The starting design was a nanobody (VHH) modelled against a LuxR family transcriptional regulator from Enterobacteriaceae, with all three of its binding loops resting on a largely helical patch.

Target sequence: MKKLFIISPCAFTRKGFSNLELHEKMSDVEIINVESYEEVVAHIEMKAPPSGPALIIVDMTIRLRTFRTRQLANVWNLRRMMYTNPKLRKIPCVLFGIKEQSRLTLLHWISSDNSIESLIGRIDNIYKKHEEYSSSNGIMQKGLEKRQRMLLELLMKGYSIQKLSVKMHTCPHSLFYSRDCLIAKLGLYDRYDFIALSEELIL

Starting nanobody: QLQLVESGGGLVQAGGSMRLSCAASGTIFGYVLGWHRQAPGKQRELVAKIAVSLTYYDDSVKGRFTISRDNTKNTVYLQMNSLKVEDTAVYYCAAKAFSQVERWYWGQGTQVTVSS

Here is the predicted structure of the unmutated complex.
């Protein structure tokens, strides 16, 4: 049985994906609607290993900025955990919505303006090309330099730029610049989105 | 390193109830949390575990025990009802971070004794 995880805070979006179970090509797919990445990890850790491939779709159709930041937190937390968790590393993680002109161009997308048949076809193609769509799951290694990964981890642990400048023997200006580069690579608009992201992660 | 401290154990009559608590030194968000037990002369066995809203129970305790958590107090609970003599054991709180698949953190244990 194939698994399809849908991460969305919107009940309407979750209901729409649940209705895909009515289609013949989806008859071998178990659809699991959740609100957060933690629920995906909980399924992987609490259930028997899946007998078939899995796919994670992160809903990016919500226009409110706070929900967009929450969904990006789900994406980056999953990728961070995929770095250390082989069970998760093999699972493609794809964004669902209208592809933005932002720096999210390194992430895989499924357009939300497709017909139901086109959407099912895209999902089927991702299951068939499973390794191609999961090859970028080491985002901490592929999309971030080692220094950027370390900076991200320390900021998420609550270190201020000023504490980090002392700890790393680096001027605060250089660290602010590095943080701004991180903001861009994470697909965020500004430092306030980054602050909101770190509060959501609380790791 | 997350530290875990169990409390609430003791002596109880068969058929009775008891609630175990496990206080964590930091946030329990992002962990698989569980209770294991070790009876005299036996291997430590999983009793129950919880991750987010998902729970698992060993068949021997299903329907009698309930695991729950309070993220604001960083505490995990095991409510034990309809206790049997065979439930007598040292009960251990355990935690495994989502980010570290191979490592469990353990408490020091609390004794539960069920008398007939």

Residues are numbered sequentially along each chain, not by an antibody scheme. Both the structures and the effect of each change came from computational prediction, not from measurement.

Most contacts fell on a target helix bearing Glu38, Val41, Ala42, His43, Glu45 and Met46. In the binder's CDR1, Phe29 lay against that helix's Glu38, and Val32 against its Glu45. The CDR2 residues Lys49, Ala51, Val52 and Leu54 gathered around target Ala42 and Met46. In CDR3, Lys96 formed a salt bridge with target Glu45, Phe98 reached between the helix and target Met81, and Ser99 and Val101 met the target's stretch from Thr84 to Pro86. Each variant was built from, and compared with, the incumbent, meaning the best design so far.

## Variant 1: V101K

Val101 in CDR3, which rested on target Asn85 and Pro86, became lysine. The change was computed to be unfavorable. The variant could not be placed reliably on the target, perhaps because a long, charged side chain suited the proline ring less well than a compact, nonpolar one.

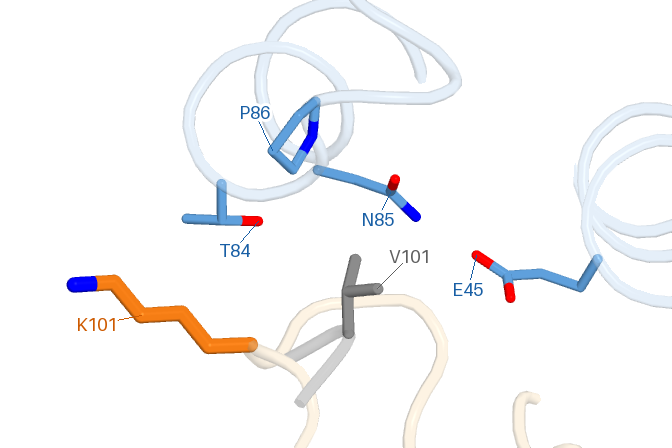
V101K is shown near target Asn85 and Pro86, with the old side chain gray, the new one orange and target residues blue. Only one of the repeated predictions is pictured each time, with dashes for its possible hydrogen bonds; the description keeps to bonds found in a majority of the models.

## Variant 2: V52K

Lysine replaced CDR2's Val52, which touched target Glu38 and Ala42. This was computed to be strongly unfavorable, and no dependable binding mode emerged. Although a nearby glutamate might seem to invite a positive charge, the space over Ala42 probably required something short and nonpolar.

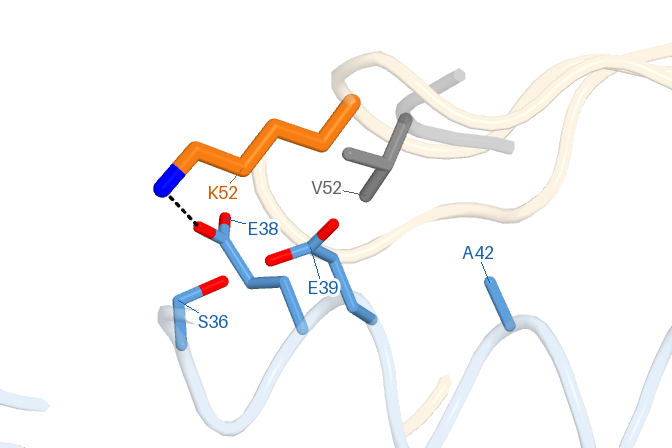
V52K is shown with target Glu38, Glu39 and Ala42.

## Variant 3: F98L and S99Y

Two CDR3 neighbors changed together. Phe98, lying against target Glu38, Val41 and Met81, became leucine, while Ser99, which made a backbone hydrogen bond to target Thr84, became tyrosine. The pair was computed to be highly unfavorable and left the pose uncertain. Either the lost ring at 98 or the added bulk at 99 could have been responsible.

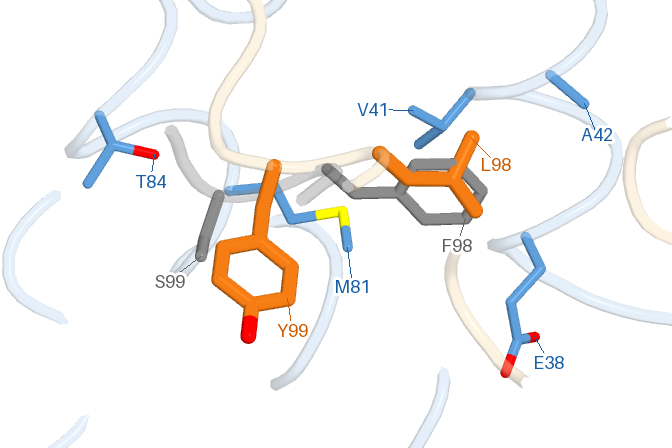
F98L and S99Y appear beside target Glu38, Val41, Met81 and Thr84.

## Variant 4: S53G

Ser53 in CDR2, which had no consistent contact with the target, became glycine. The computed effect was very unfavorable, with no well-defined complex. Contacts did not explain this, though glycine's flexibility may have loosened the loop that presented Val52 and Leu54.

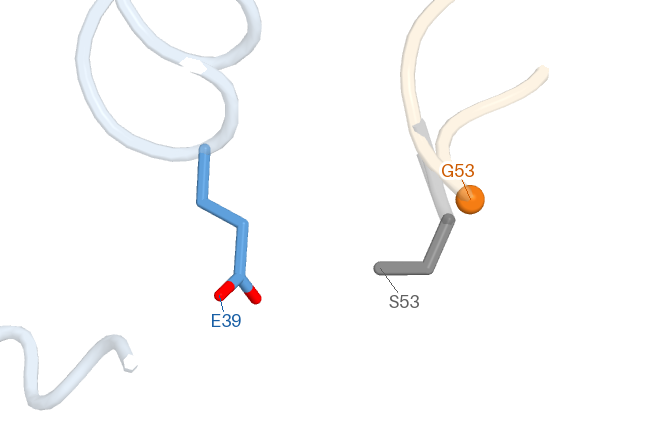
S53G is shown with target Glu39.

## Variant 5: L54V

The binder's Leu54 spanned target Ala42, His43 and Met46. Shortening it to valine was computed to be strongly unfavorable, and the nanobody's placement became unreliable. Valine is also nonpolar but branches closer to the backbone, so it probably lacked the reach to cover this patch.

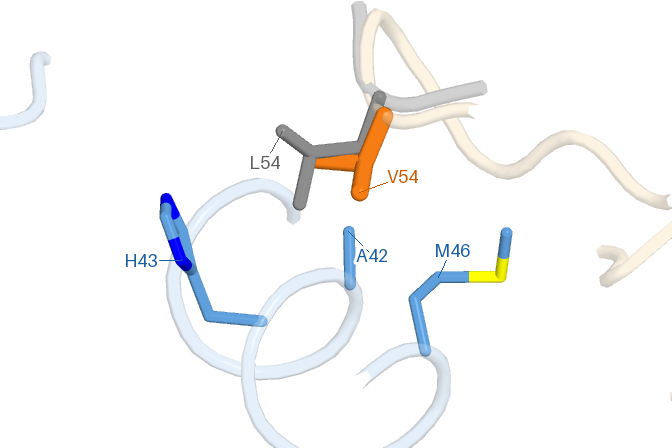
L54V appears against target Ala42, His43 and Met46.

## Variant 6: K96R

Arginine replaced Lys96, the CDR3 partner in the salt bridge to target Glu45. Despite preserving the charge, the swap was computed to be markedly unfavorable. No trustworthy pose resulted, possibly because arginine's broad, flat end did not fit where lysine's small amino group had.

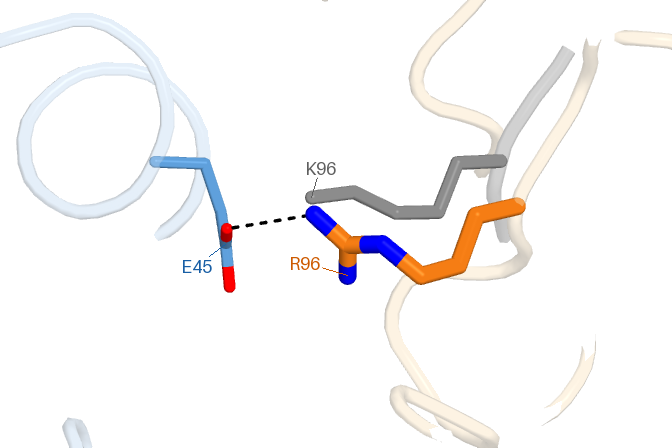
K96R is shown with target Glu45.

## Variant 7: S99Q

The binder's Ser99, joined to target Thr84 by a backbone hydrogen bond, became glutamine. The computed effect was neutral, and the starting design remained the incumbent. Gln99 kept the bond, which presumably did not depend on the side chain, and touched target Met81 without evident benefit.

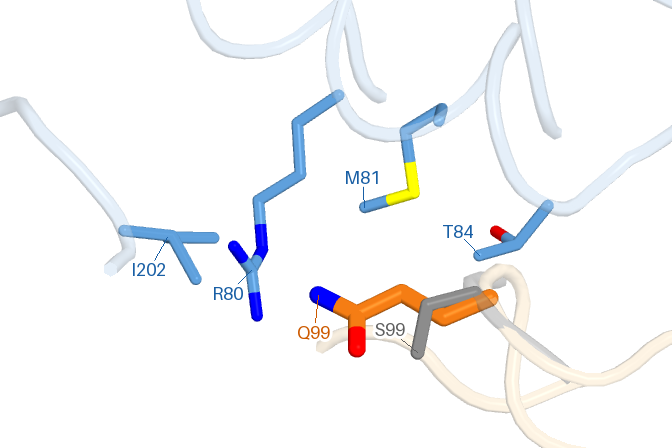
S99Q is shown near target Arg80, Met81 and Thr84.

## Variant 8: F29R

In CDR1, Phe29 lay against target Glu38 and was changed to arginine. This was computed to be favorable, and the variant became the incumbent. Arg29 formed salt bridges with target Glu38 and Glu200 and a hydrogen bond to the backbone of target Glu199. Elsewhere, binder Leu54 gained contact with target Lys47. A positive hydrogen-bond donor likely complemented the acidic cluster better than a phenyl ring had.

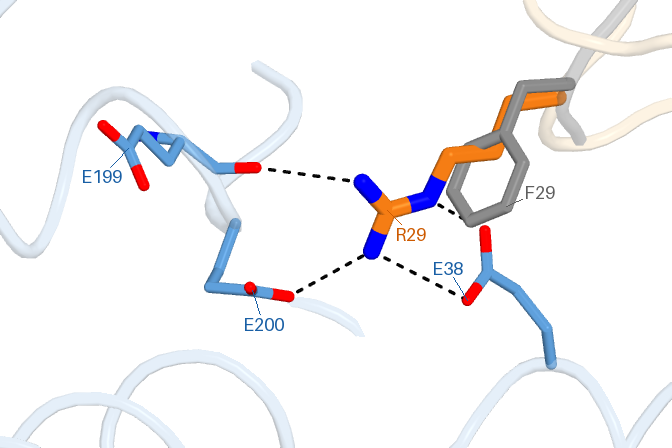
F29R appears with target Glu38, Glu199 and Glu200.

## Variant 9: L54D

Aspartate replaced binder Leu54, which now touched target Ala42, His43, Met46 and Lys47. The result was computed to be highly unfavorable, without a reliable docking position. Aspartate and the earlier valine both offer less nonpolar surface than leucine, suggesting that this surface mattered more than any attraction to Lys47.

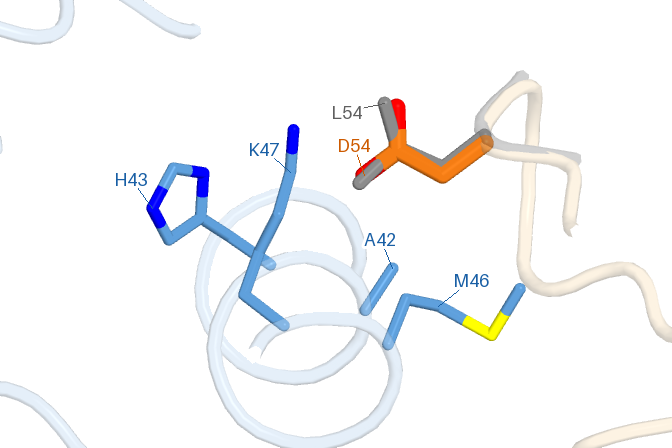
L54D is shown with target Ala42, His43, Met46 and Lys47.

## Variant 10: S99Q

With Arg29 in place, binder Ser99 touched target Met81 as well as bonding to target Thr84. Glutamine here was again computed to be neutral and was not carried forward. The backbone hydrogen bond persisted while the Met81 contact disappeared, so that contact seemed to count for little at this position.

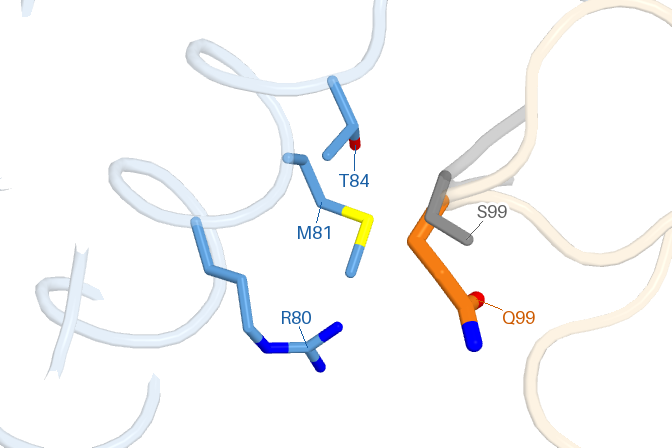
S99Q appears beside target Arg80, Met81 and Thr84.

## Variant 11: G30L

Gly30 in CDR1, which only grazed target Glu38, became leucine. Computed to be favorable, the change joined Arg29 in the incumbent. Leu30 settled against target Glu38, Met81 and Ile202. In exchange, binder Arg29 lost its salt bridge to target Glu200, and binder Val52 and Leu54 lost contact with target Glu39 and Lys47, respectively. Filling the space that glycine had left empty apparently outweighed these losses.

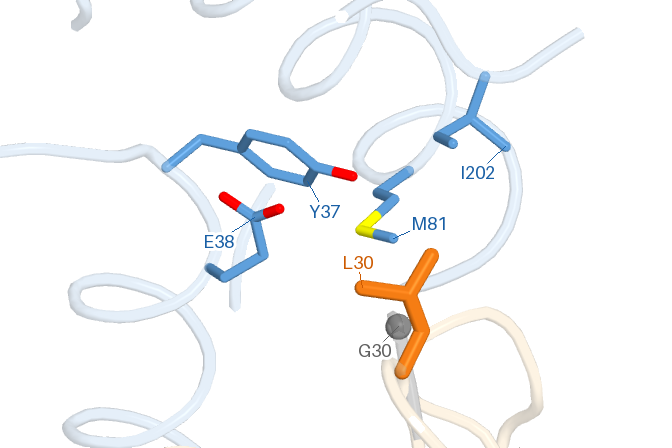
G30L is shown among target Tyr37, Glu38, Met81 and Ile202.

## Variant 12: I50V

Ile50 in CDR2 made only marginal contact with target Met46. Trimming it to valine made no appreciable computed difference, and isoleucine stayed. Val50 brushed Met46 just as lightly, so the missing carbon had probably contributed little to the interface.

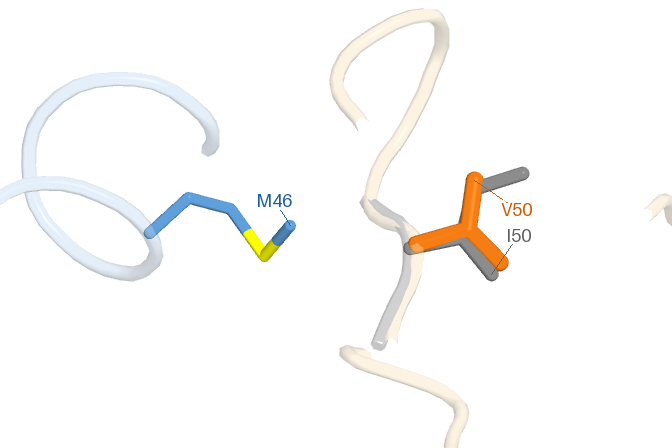
I50V is shown with target Met46.

## Variant 13: F98W

Binder Phe98 now sat against target Val41, Ala42 and Met81, with a backbone hydrogen bond to target Asn85. Enlarging it to tryptophan was computed to be strongly unfavorable. Trp98 kept the bond and most of the same neighbors, but touched target Glu38 in place of Ala42. Such similar contacts hardly explained so large a penalty, though the bigger ring may have fitted less snugly.

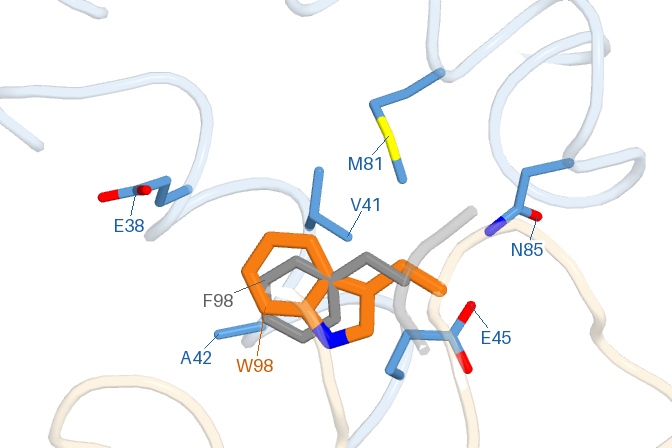
F98W appears with target Glu38, Val41, Ala42, Met81 and Asn85.

## Variant 14: K49L and F98Q

Lys49 in CDR2, which leaned on target Met46, became leucine, and binder Phe98, beside target Val41, Ala42 and Met81, became glutamine. Together they were computed to be very unfavorable, and the complex was poorly defined. Putting a polar amide into a nonpolar site was a plausible cause, but neither change was tested alone.

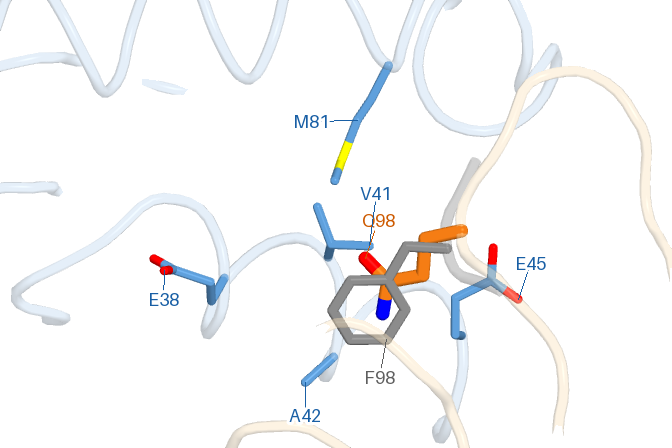
F98Q is shown near target Val41, Ala42 and Met81, with the variant laid onto the earlier design's pose.

## Variant 15: K96Y and V101P

In CDR3, tyrosine replaced Lys96, the salt-bridge partner of target Glu45, and proline replaced Val101, which touched target Pro86. The combination was computed to be favorable, and both changes entered the incumbent. Tyr96 lay against Glu45 and hydrogen-bonded to it, while Pro101 rested on target Asn85. Tyrosine may have made up for the lost charge, and proline may have stiffened the loop, but their contributions could not be separated.

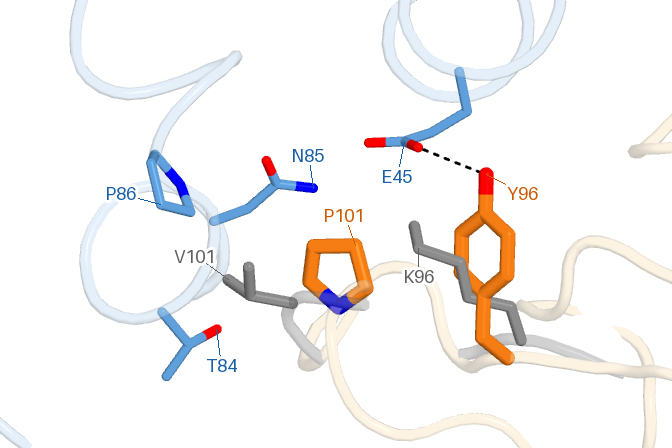
K96Y and V101P appear with target Glu45, Asn85 and Pro86.

## Variant 16: Y96F

Changing binder Tyr96 to phenylalanine removed only the hydroxyl from a residue that hydrogen-bonded to target Glu45. The computed effect was strongly unfavorable. Phe96 made no lasting contact with the target, and binder Val32 also lost touch with Glu45. The hydroxyl therefore seemed to anchor this part of the interface.

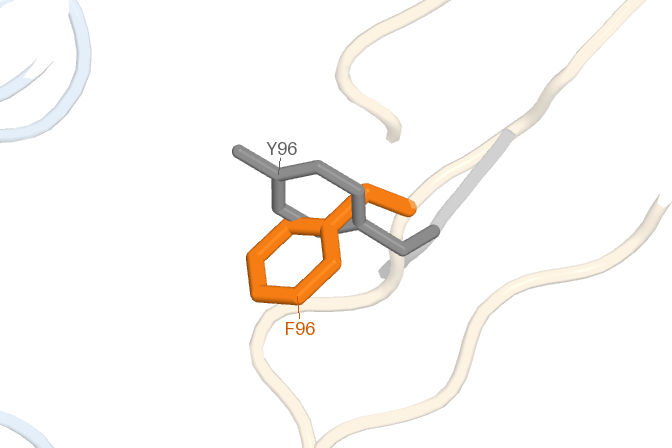
Y96F is shown with the old binder laid onto the new pose.

## Variant 17: A51W

Ala51 in CDR2, tucked against target Ala42 and Met46, became tryptophan. This was computed to be highly unfavorable, with no convincing placement of the nanobody. The loop probably approached the helix too closely to admit so large a ring.

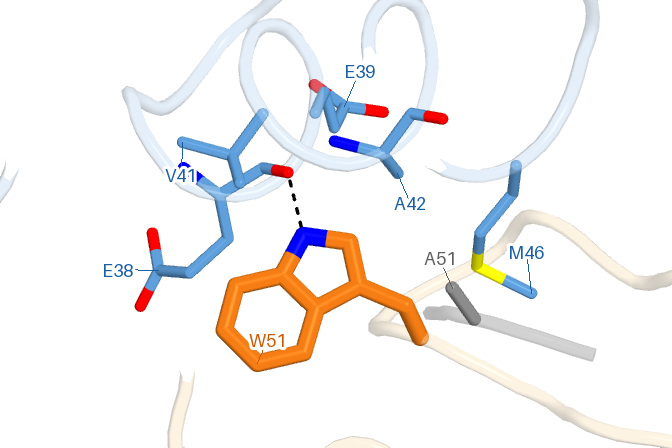
A51W is shown near target Val41, Ala42 and Met46.

## Variant 18: R29I and P101V

Binder Arg29, by now bridging to both target Glu38 and Glu200 again, became isoleucine, while binder Pro101, against target Asn85, reverted to valine. The pair was computed to be markedly unfavorable. The nanobody shifted, neither new residue held a steady contact, and binder Leu30 parted from Glu38. Losing the salt bridges likely mattered, although removing the proline may also have contributed.

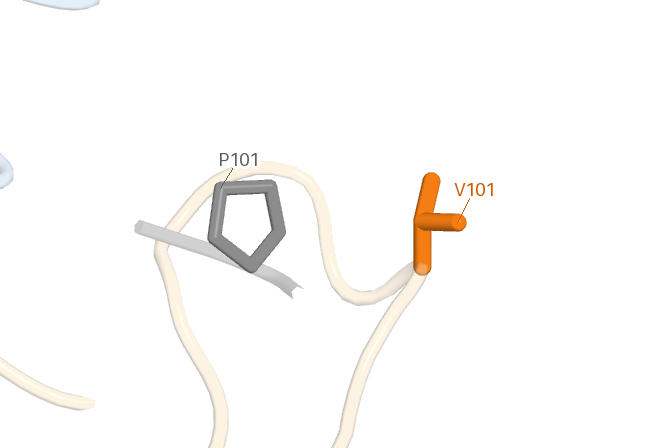
P101V is shown with the old binder laid onto the new pose.

## The final design

The best design overall was variant 15, which carried F29R, G30L, K96Y and V101P. It was computed to be far more favorable than the start, and its interface was predicted with confidence.

Final nanobody: QLQLVESGGGLVQAGGSMRLSCAASGTIRLYVLGWHRQAPGKQRELVAKIAVSLTYYDDSVKGRFTISRDNTKNTVYLQMNSLKVEDTAVYYCAAYAFSQPERWYWGQGTQVTVSS

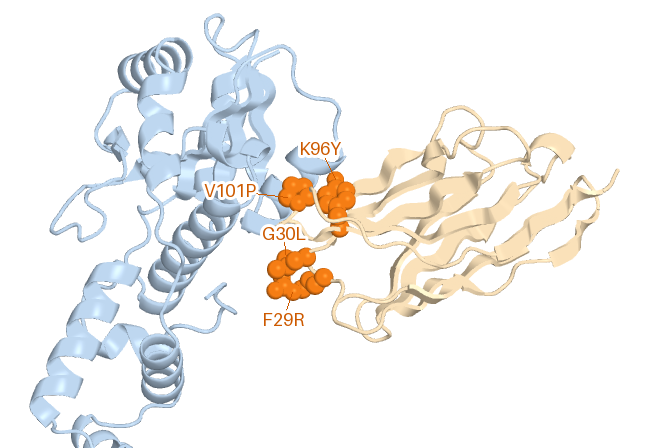
The whole final complex is shown with the target pale blue, the binder pale orange and the side chains that differ from the start as orange spheres.

The predictions favored a binder that covered the target's nonpolar Val41, Ala42, Met46 and Met81 while supplying polar partners to the surrounding glutamates. On the binder, the nonpolar contacts called for closely matched sizes: small residues at 51 and 52, leucine at 30 and 54, and phenylalanine at 98. Arginine at 29 suited target Glu38 and Glu200, and a hydrogen-bonding tyrosine at 96, accompanied by proline at 101, suited target Glu45. Binder position 99 accepted serine or glutamine, and position 50 isoleucine or valine.

The predictions disfavored lysine at binder positions 52 and 101, a bulky ring at 51, glycine at 53, a shorter or acidic residue at 54, and tryptophan at 98. At 96, arginine and phenylalanine were both disfavored, suggesting that Glu45 needed a precisely placed hydrogen-bond donor more than a positive charge or an aromatic ring alone.